The site on this target, calpastatin, asks a binder to cover exposed tryptophan, leucine and methionine side chains while also satisfying the charges and backbone polar groups of neighboring loops. An 83-residue minibinder approaches it mainly with its second and fourth helices. All structures and binding effects here, however believable, are predictions rather than measurements.

Target sequence: MNAGPFELSRFRSAQQHAYGTALGELHSGRKESHWIWFVFPQLRGLGQSTMSETYGLDGLGEARAYLADPVLGARLRECVEVMLAHRLLGASAVLGELDAMKFRSCLSLFALADPAEPLFTAALDAFFNGESDPKTLALLARRGGA

Starting binder: SLFGELYVPLSPEEYREILRFVDNPAAVGRRSNRYSRILERARRRNPELFKRKAREFLESLRREGERLPEFLEDIIRDLIYYQ

Predicted complex (target, then binder):
């Protein structure tokens, strides 16, 4: 049950063998394999798949813990910076339509988790006209911003 | 199959790749996101028809005790339900 301490090890375990491939595909400007859920995490409740439930973050507290993790936080920032190198190509061309929506959800969550960090709002500006994902904002409001 | 039921316009090579993946997903592994992009094209063509047919397909698998590779089911579910 994810009501207790955050289990970020699930992300490190998933990334142990997949992160190098994910980063390489991002550098090439075209996602080729399936890693969106544990490389660009989203708030739990946006999807209904097993992966969406397993790698969903419970709220701002877990998102802040994710950013504070020295491996996971660094990797997330690295991946967003590589995406920004492709701003002219666009998120849908790199990730596909569905995964671009998940990327927007991810950016929206982490922009709220650390408002002093300019990276996530810069990516929202670059790829989504500065518009946050309204479903992420609505779910966070329902949960009291946790 | 889901693709035939949705009238997805596939090249012969694309169709063969999907059949190989469905028939032996372990041999293909998680190397290709091509199938999700093909499904996205089908969804874009008619979102309401896609969601209805995809739900019917997943329900028929459940009734018959059949399974797809987990990540393909995850992709299909998210194409139906992701907010």

Every mutation is in the binder, and each trial is compared with the best design so far, called the working design.

## Trial 1

Glycine 29 to phenylalanine and glutamate 66 to isoleucine replace residues with no steady target contact. Predicted affinity afterward stands below that of the starting design, so neither is kept. The new residues also make no steady contact, leaving the loss unexplained.

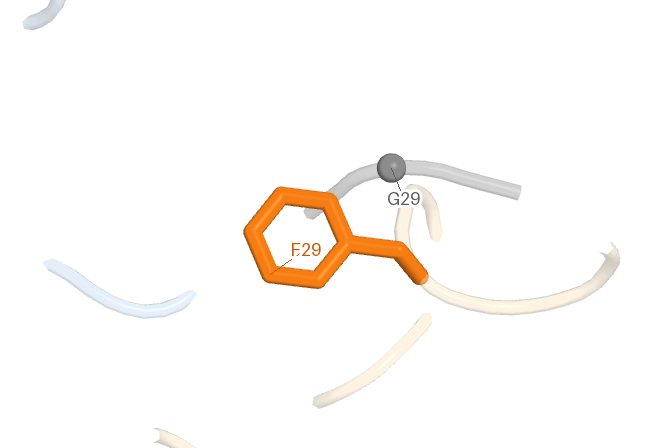
Glycine 29 to phenylalanine, with no target residue near enough to draw; close-ups show old side chains in gray, new ones in orange and target residues in blue. Throughout, dashed lines are the polar contacts of just the one model drawn; the text counts only contacts that most of the models share.

## Trial 2

Arginine 77 and aspartate 78 both become serine. Arg77 rests on the target's Ser49, while Asp78 hydrogen-bonds to its Trp37, Ser49 and Ser52 and forms a salt bridge with its Lys102. The changes leave predicted affinity about the same and are not adopted. Ser77 keeps its contact, and Ser78 hydrogen-bonds to Lys102, perhaps partly compensating.

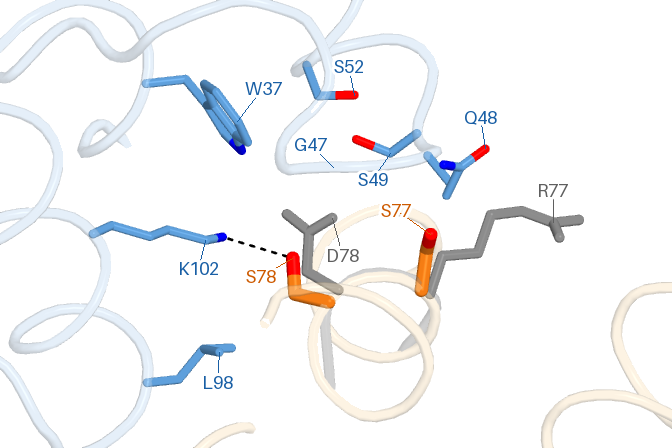
Serines at 77 and 78, with target Trp37, Ser49, Ser52 and Lys102.

## Trial 3

Leucine 79 to glutamine and tyrosine 82 to phenylalanine alter helix 4. Leu79 touches the target's Leu98; Tyr82 lies among its Leu46, Gly47, Leu98, Met101 and Lys102 and hydrogen-bonds to its Ser105. Think of this pair as a large predicted downgrade. No reliable bound arrangement emerges. Losing either the nonpolar leucine or the tyrosine hydroxyl could be responsible.

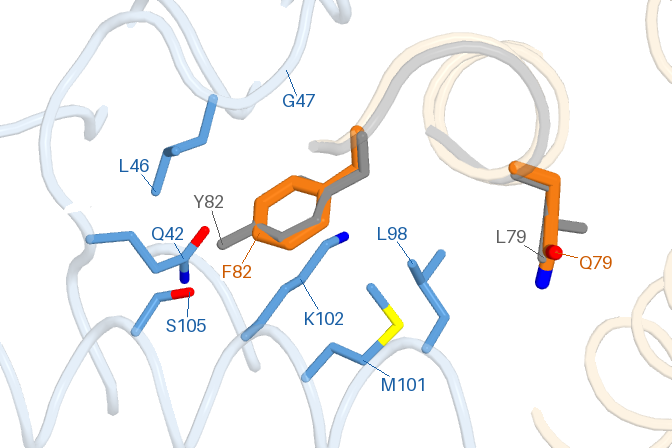
Leucine 79 to glutamine and tyrosine 82 to phenylalanine, with target Leu46, Leu98, Met101 and Ser105.

## Trial 4

Consider asparagine 33 to serine, at a backbone pairing with the target's Glu32, and aspartate 74 to serine, against its Trp37, Ser49, Thr50 and Met51. Together they improve predicted binding and enter the working design. Ser33 adds hydrogen bonds to the target backbone at Lys31 and Glu32; Ser74 stays against Trp37 and bonds to the Met51 backbone. Smaller side chains may allow a closer fit, though the credit cannot be divided.

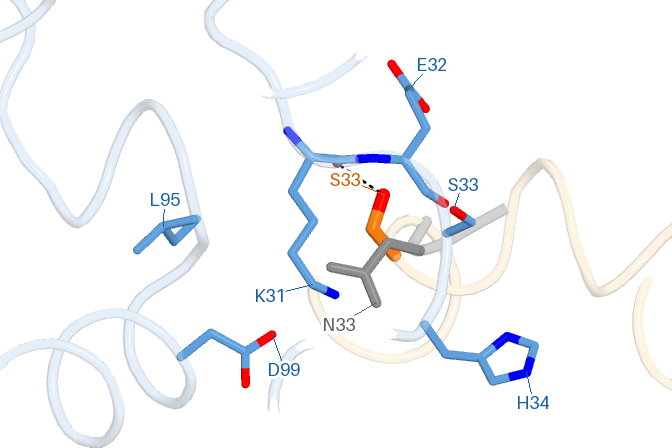
Asparagine 33 to serine, with target Lys31, Glu32 and Ser33.

## Trial 5

Arginine 30 becomes isoleucine, phenylalanine 71 tryptophan, and leucine 79 isoleucine. The old residues respectively graze the target's Glu32 and Ser33, rest on its His34 and Trp37, and touch its Leu98. This variant loses much predicted affinity and is dropped. Ile30 has no steady contact, Trp71 loses Trp37, and Ile79 only brushes Leu98, suggesting poorer packing.

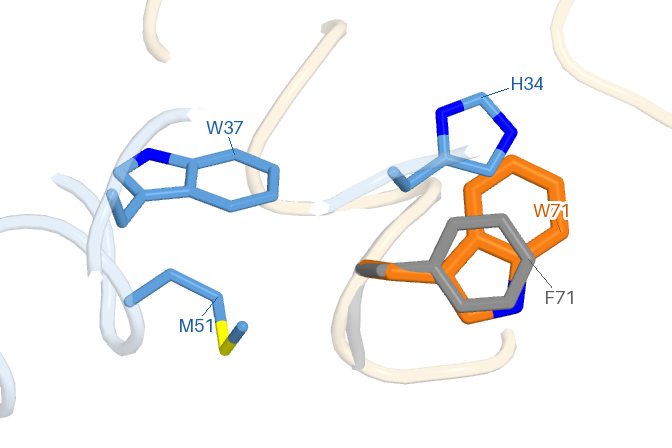
Phenylalanine 71 to tryptophan, with target His34, Trp37 and Met51.

## Trial 6

Phenylalanine 21 becomes isoleucine, arginine 31 lysine, and phenylalanine 71 proline. Phe21 has no steady contact, Arg31 grazes the target's Glu32, and Phe71 lies on its His34 and Trp37. Predicted affinity rises above that of the working design, and all three are kept. Their contacts are unchanged, but binder Ser32 and Ile75 now pack against His34. Proline may help seat helix 4, though its effect is not isolated.

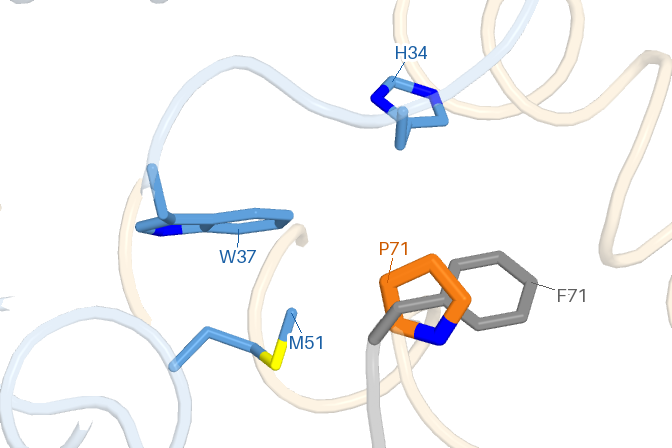
Phenylalanine 71 to proline, with target His34, Trp37 and Met51.

## Trial 7

Tyrosine 81 to lysine replaces a ring lying on the target's Gln48. The change sharply decreases predicted affinity and is discarded. Lys81 touches Gly47 and Gln48, while binder Tyr82 swaps its hydrogen bond from the target's Ser105 to Gln42. A flexible, charged chain probably covers this loop less well than a flat ring.

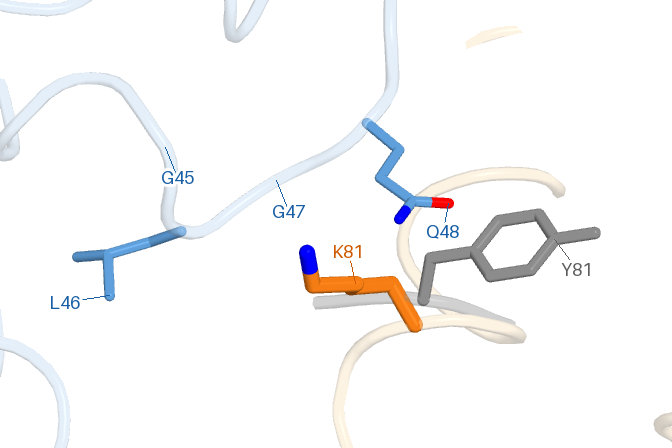
Tyrosine 81 to lysine, with target Gly47 and Gln48.

## Trial 8

Arginine 44 to tyrosine replaces a salt-bridge partner of the target's Glu97. Think of it as neutral for predicted binding; the working design keeps arginine. Tyr44 makes no steady contact, so the bridge seems to contribute little, as is common for exposed charge pairs.

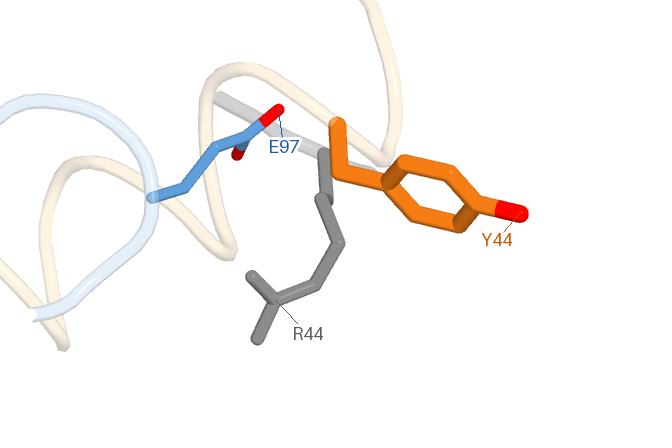
Arginine 44 to tyrosine, with target Glu97.

## Trial 9

Consider arginine 37 to methionine with proline 71 to alanine. Arg37 lies against the target's Arg30 and hydrogen-bonds to its backbone at Lys31 and Val94; Pro71 touches its His34 and Trp37. The pair worsens predicted binding and is set aside. Met37 has no steady contact and Ala71 loses His34, either of which could explain the decline.

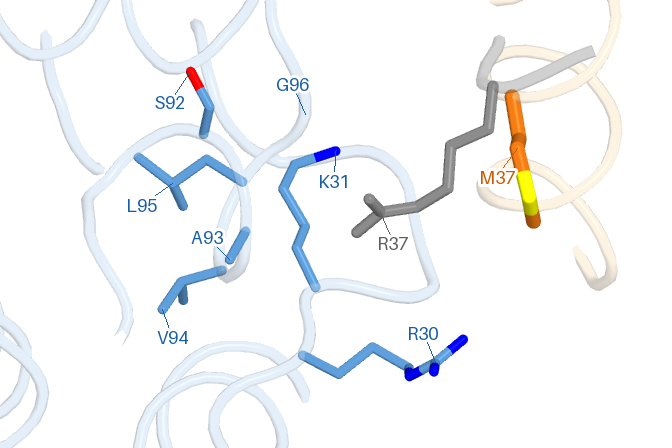
Arginine 37 to methionine, with target Arg30, Lys31 and Val94.

## Trial 10

Serine 74 to glutamine lengthens a residue against the target's Trp37 and Met51. The variant loses considerable predicted affinity, so serine stays. Gln74 hydrogen-bonds to the target's His34, but it and binder Pro71 and Ile75 all lose contact with Trp37. The longer chain may hold helix 4 away from the tryptophan.

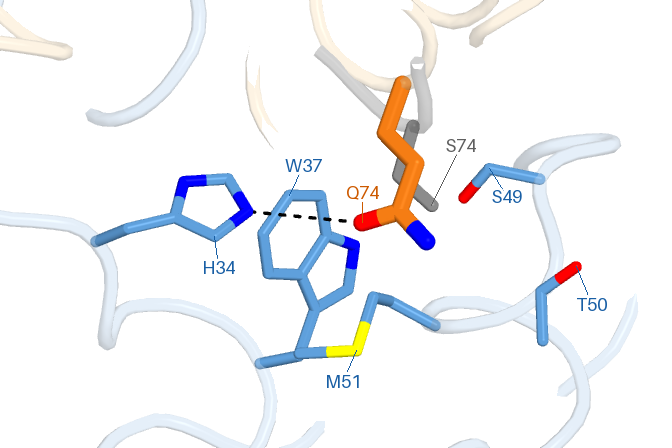
Serine 74 to glutamine, with target His34, Trp37 and Met51.

## Trial 11

Glycine 29 to phenylalanine is tried alone, at a position now grazing the target's Ser33. Predicted affinity stands above that of the working design, and the mutation is kept. Phe29 packs against the target's Ser33 and His34 and forms a backbone hydrogen bond with His34, plausibly securing this loop. The contrast with trial 1 could reflect the absence of Ile66 or the mutations adopted since.

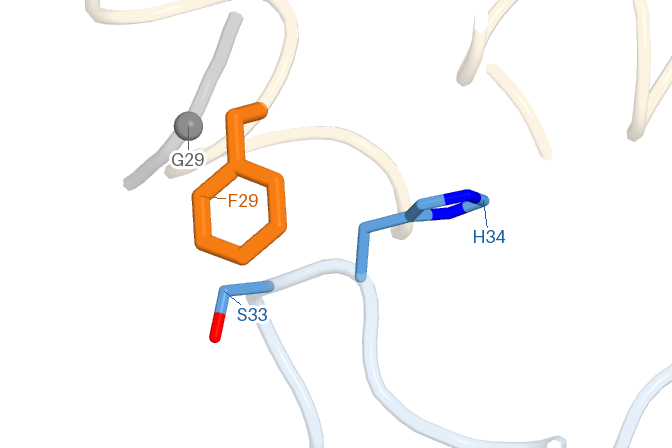
Glycine 29 to phenylalanine, with target Ser33 and His34.

## Trial 12

Tyrosine 35, without steady contact, becomes phenylalanine, and arginine 77, on the target's Ser49, becomes isoleucine. These changes decrease predicted affinity and are not kept. Phe35 stays off the target and Ile77 adds its Gln48, but binder Phe29 loses its backbone hydrogen bond, a possible cause.

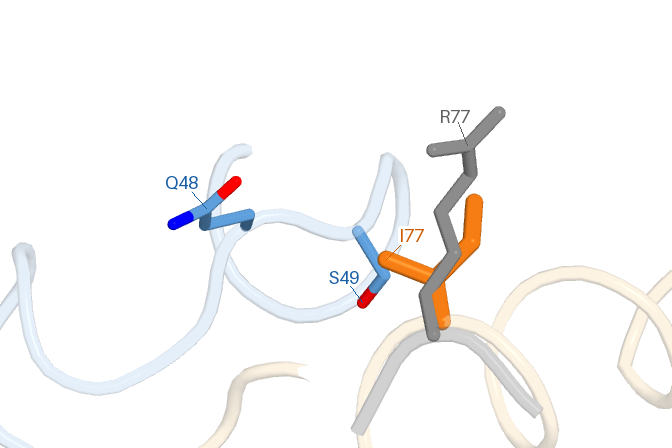
Arginine 77 to isoleucine, with target Gln48 and Ser49.

## Trial 13

Arginine 30 becomes lysine, arginine 37 glutamate, and leucine 79 phenylalanine. Binder Arg30 grazes the target's Glu32 and Ser33, Arg37 bonds to its Ala93 and Val94 backbone, and Leu79 touches its Leu98. Think of the set as a predicted downgrade, and it is dropped. Lys30 and Phe79 keep the old contacts. Glu37 forms a salt bridge with the target's Arg30 but gives up the backbone bonds, which may matter more than matching charges.

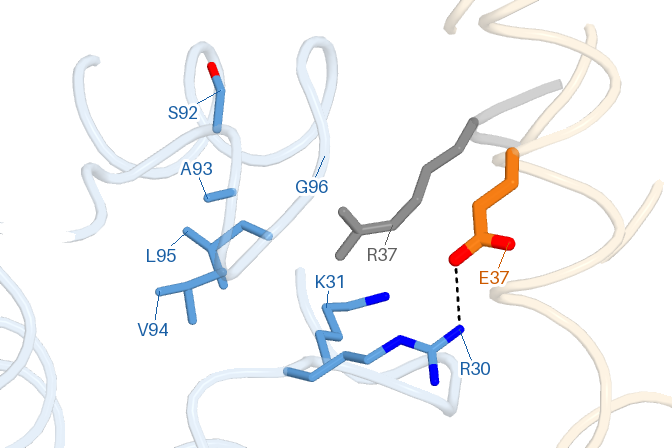
Arginine 37 to glutamate, with target Arg30, Ala93 and Val94.

## Trial 14

Consider tyrosine 15 to phenylalanine with arginines 43 and 62 to lysine, where only Arg43 even brushes the target, at Glu97. The combination worsens predicted binding and is discarded. No new residue makes steady contact. Binder Phe29 loses its backbone bond, but the contacts offer no direct explanation.

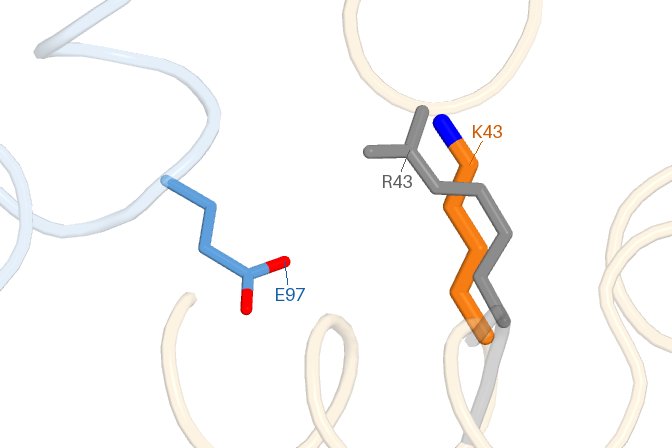
Arginine 43 to lysine, with target Glu97.

## Trial 15

Serine 33 becomes asparagine, arginine 34 tyrosine, and tyrosine 82 tryptophan. Binder Ser33 bonds to the target's Lys31 and Glu32 backbone, Arg34 pairs with its Glu32, and Tyr82 bonds to its Gln42 beside Leu98 and Met101. The variant loses predicted affinity and is not adopted. Asn33 trades the Lys31 bond for one to the target's Leu95, Tyr34 loses contact, and Trp82 leaves Leu98 and Met101. Any of these could contribute.

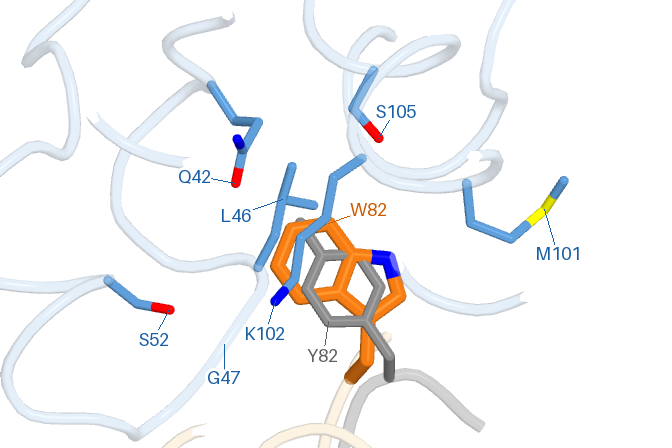
Tyrosine 82 to tryptophan, with target Gln42, Leu46, Met101 and Lys102.

## Trial 16

Arginine 77 becomes asparagine, tyrosine 81 glutamine, and glutamine 83 phenylalanine. The old residues respectively touch the target's Ser49, rest on its Gln48, and graze its Met101. Predicted affinity falls far below that of the working design, which is retained. Asn77 keeps Ser49, Gln81 bonds to the Gln48 backbone, and Phe83 covers the target's Glu97, Leu98 and Met101. Given trial 7, losing the ring at 81 is a likely contributor.

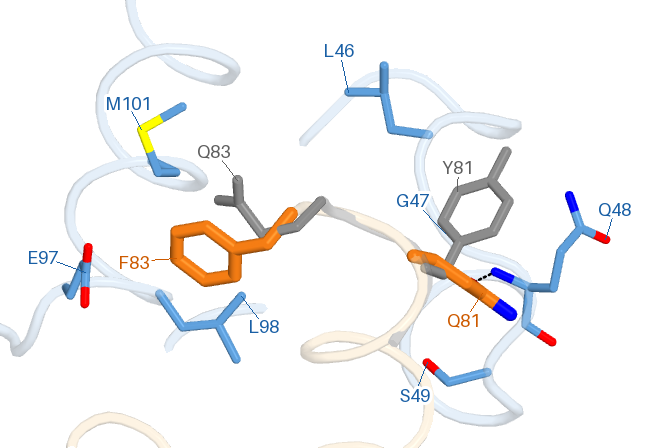
Tyrosine 81 to glutamine and glutamine 83 to phenylalanine, with target Gln48, Glu97, Leu98 and Met101.

## Trial 17

Serine 74 to tyrosine enlarges a residue touching the target's Trp37. The change greatly decreases predicted affinity and is dropped. Tyr74 also reaches the target's Ser49, Thr50 and Met51, but binder Phe29 loses its hold on His34. As with glutamine, bulk here seems to disturb neighboring contacts.

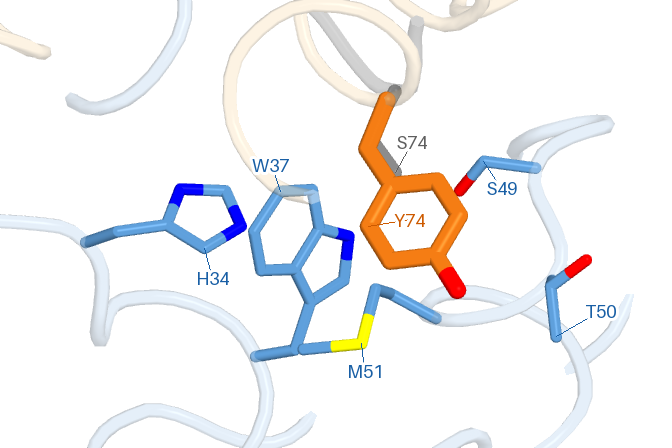
Serine 74 to tyrosine, with target His34, Trp37, Ser49 and Met51.

## Trial 18

Proline 71, on the target's His34, becomes alanine, and aspartate 78, against its Leu98 and paired with its Lys102, becomes serine. Think of this as a large predicted downgrade, also discarded. The model finds no dependable placement. Since Ser78 was tolerated in trial 2, the cause may be the lost proline, the combination or the changed background.

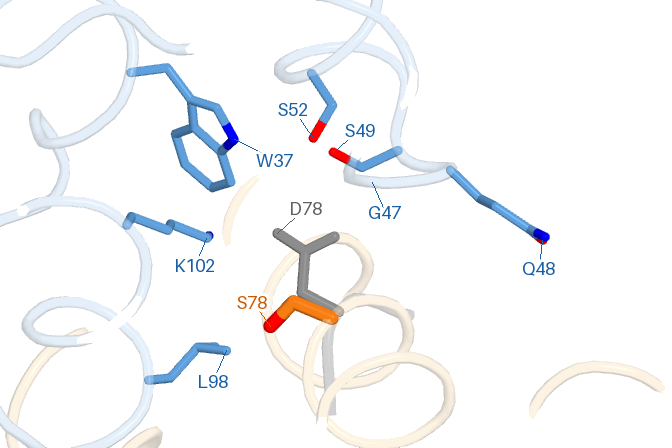
Aspartate 78 to serine, laid onto the working design's pose, with target Trp37, Leu98 and Lys102.

## What the target wants

The best design is that of trial 11, carrying Ile21, Phe29, Lys31, Ser33, Pro71 and Ser74. It is predicted to bind far better than the start, with a confidently modelled interface.

Final binder: SLFGELYVPLSPEEYREILRIVDNPAAVFRKSSRYSRILERARRRNPELFKRKAREFLESLRREGERLPEPLESIIRDLIYYQ

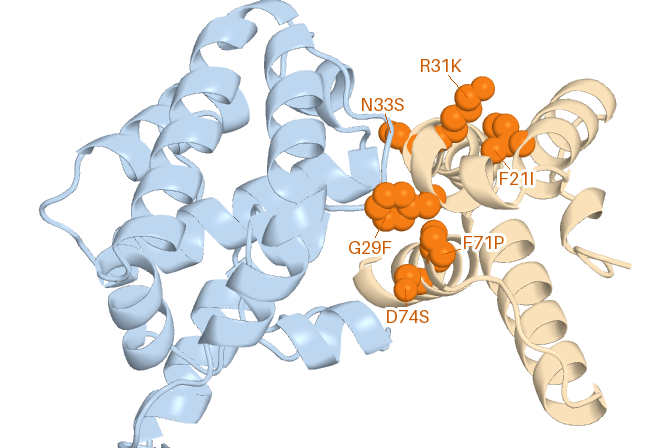
The final complex, with the target in pale blue, the binder in pale orange and side chains that differ from the start as orange spheres.

On helix 2, the predictions favor phenylalanine at 29 against the target's Ser33 and His34, a small polar residue at 33, and arginine at 37 donating hydrogen bonds to the target backbone. The salt bridge from position 44 appears dispensable.

On helix 4, they favor proline at 71, a small serine at 74 against the target's Trp37, and tyrosine at 81 over its Gln48. Aspartate at 78 facing its Lys102, leucine at 79 on its Leu98, and tyrosine at 82 between its Leu46 and Met101 are the safest choices, although these were only changed alongside other positions.

Above all, the predictions argue against bulk at 74 and against replacing the ring at 81 with a flexible polar chain. They also caution against adding contacts at the expense of the hold on the target's His34 and Trp37.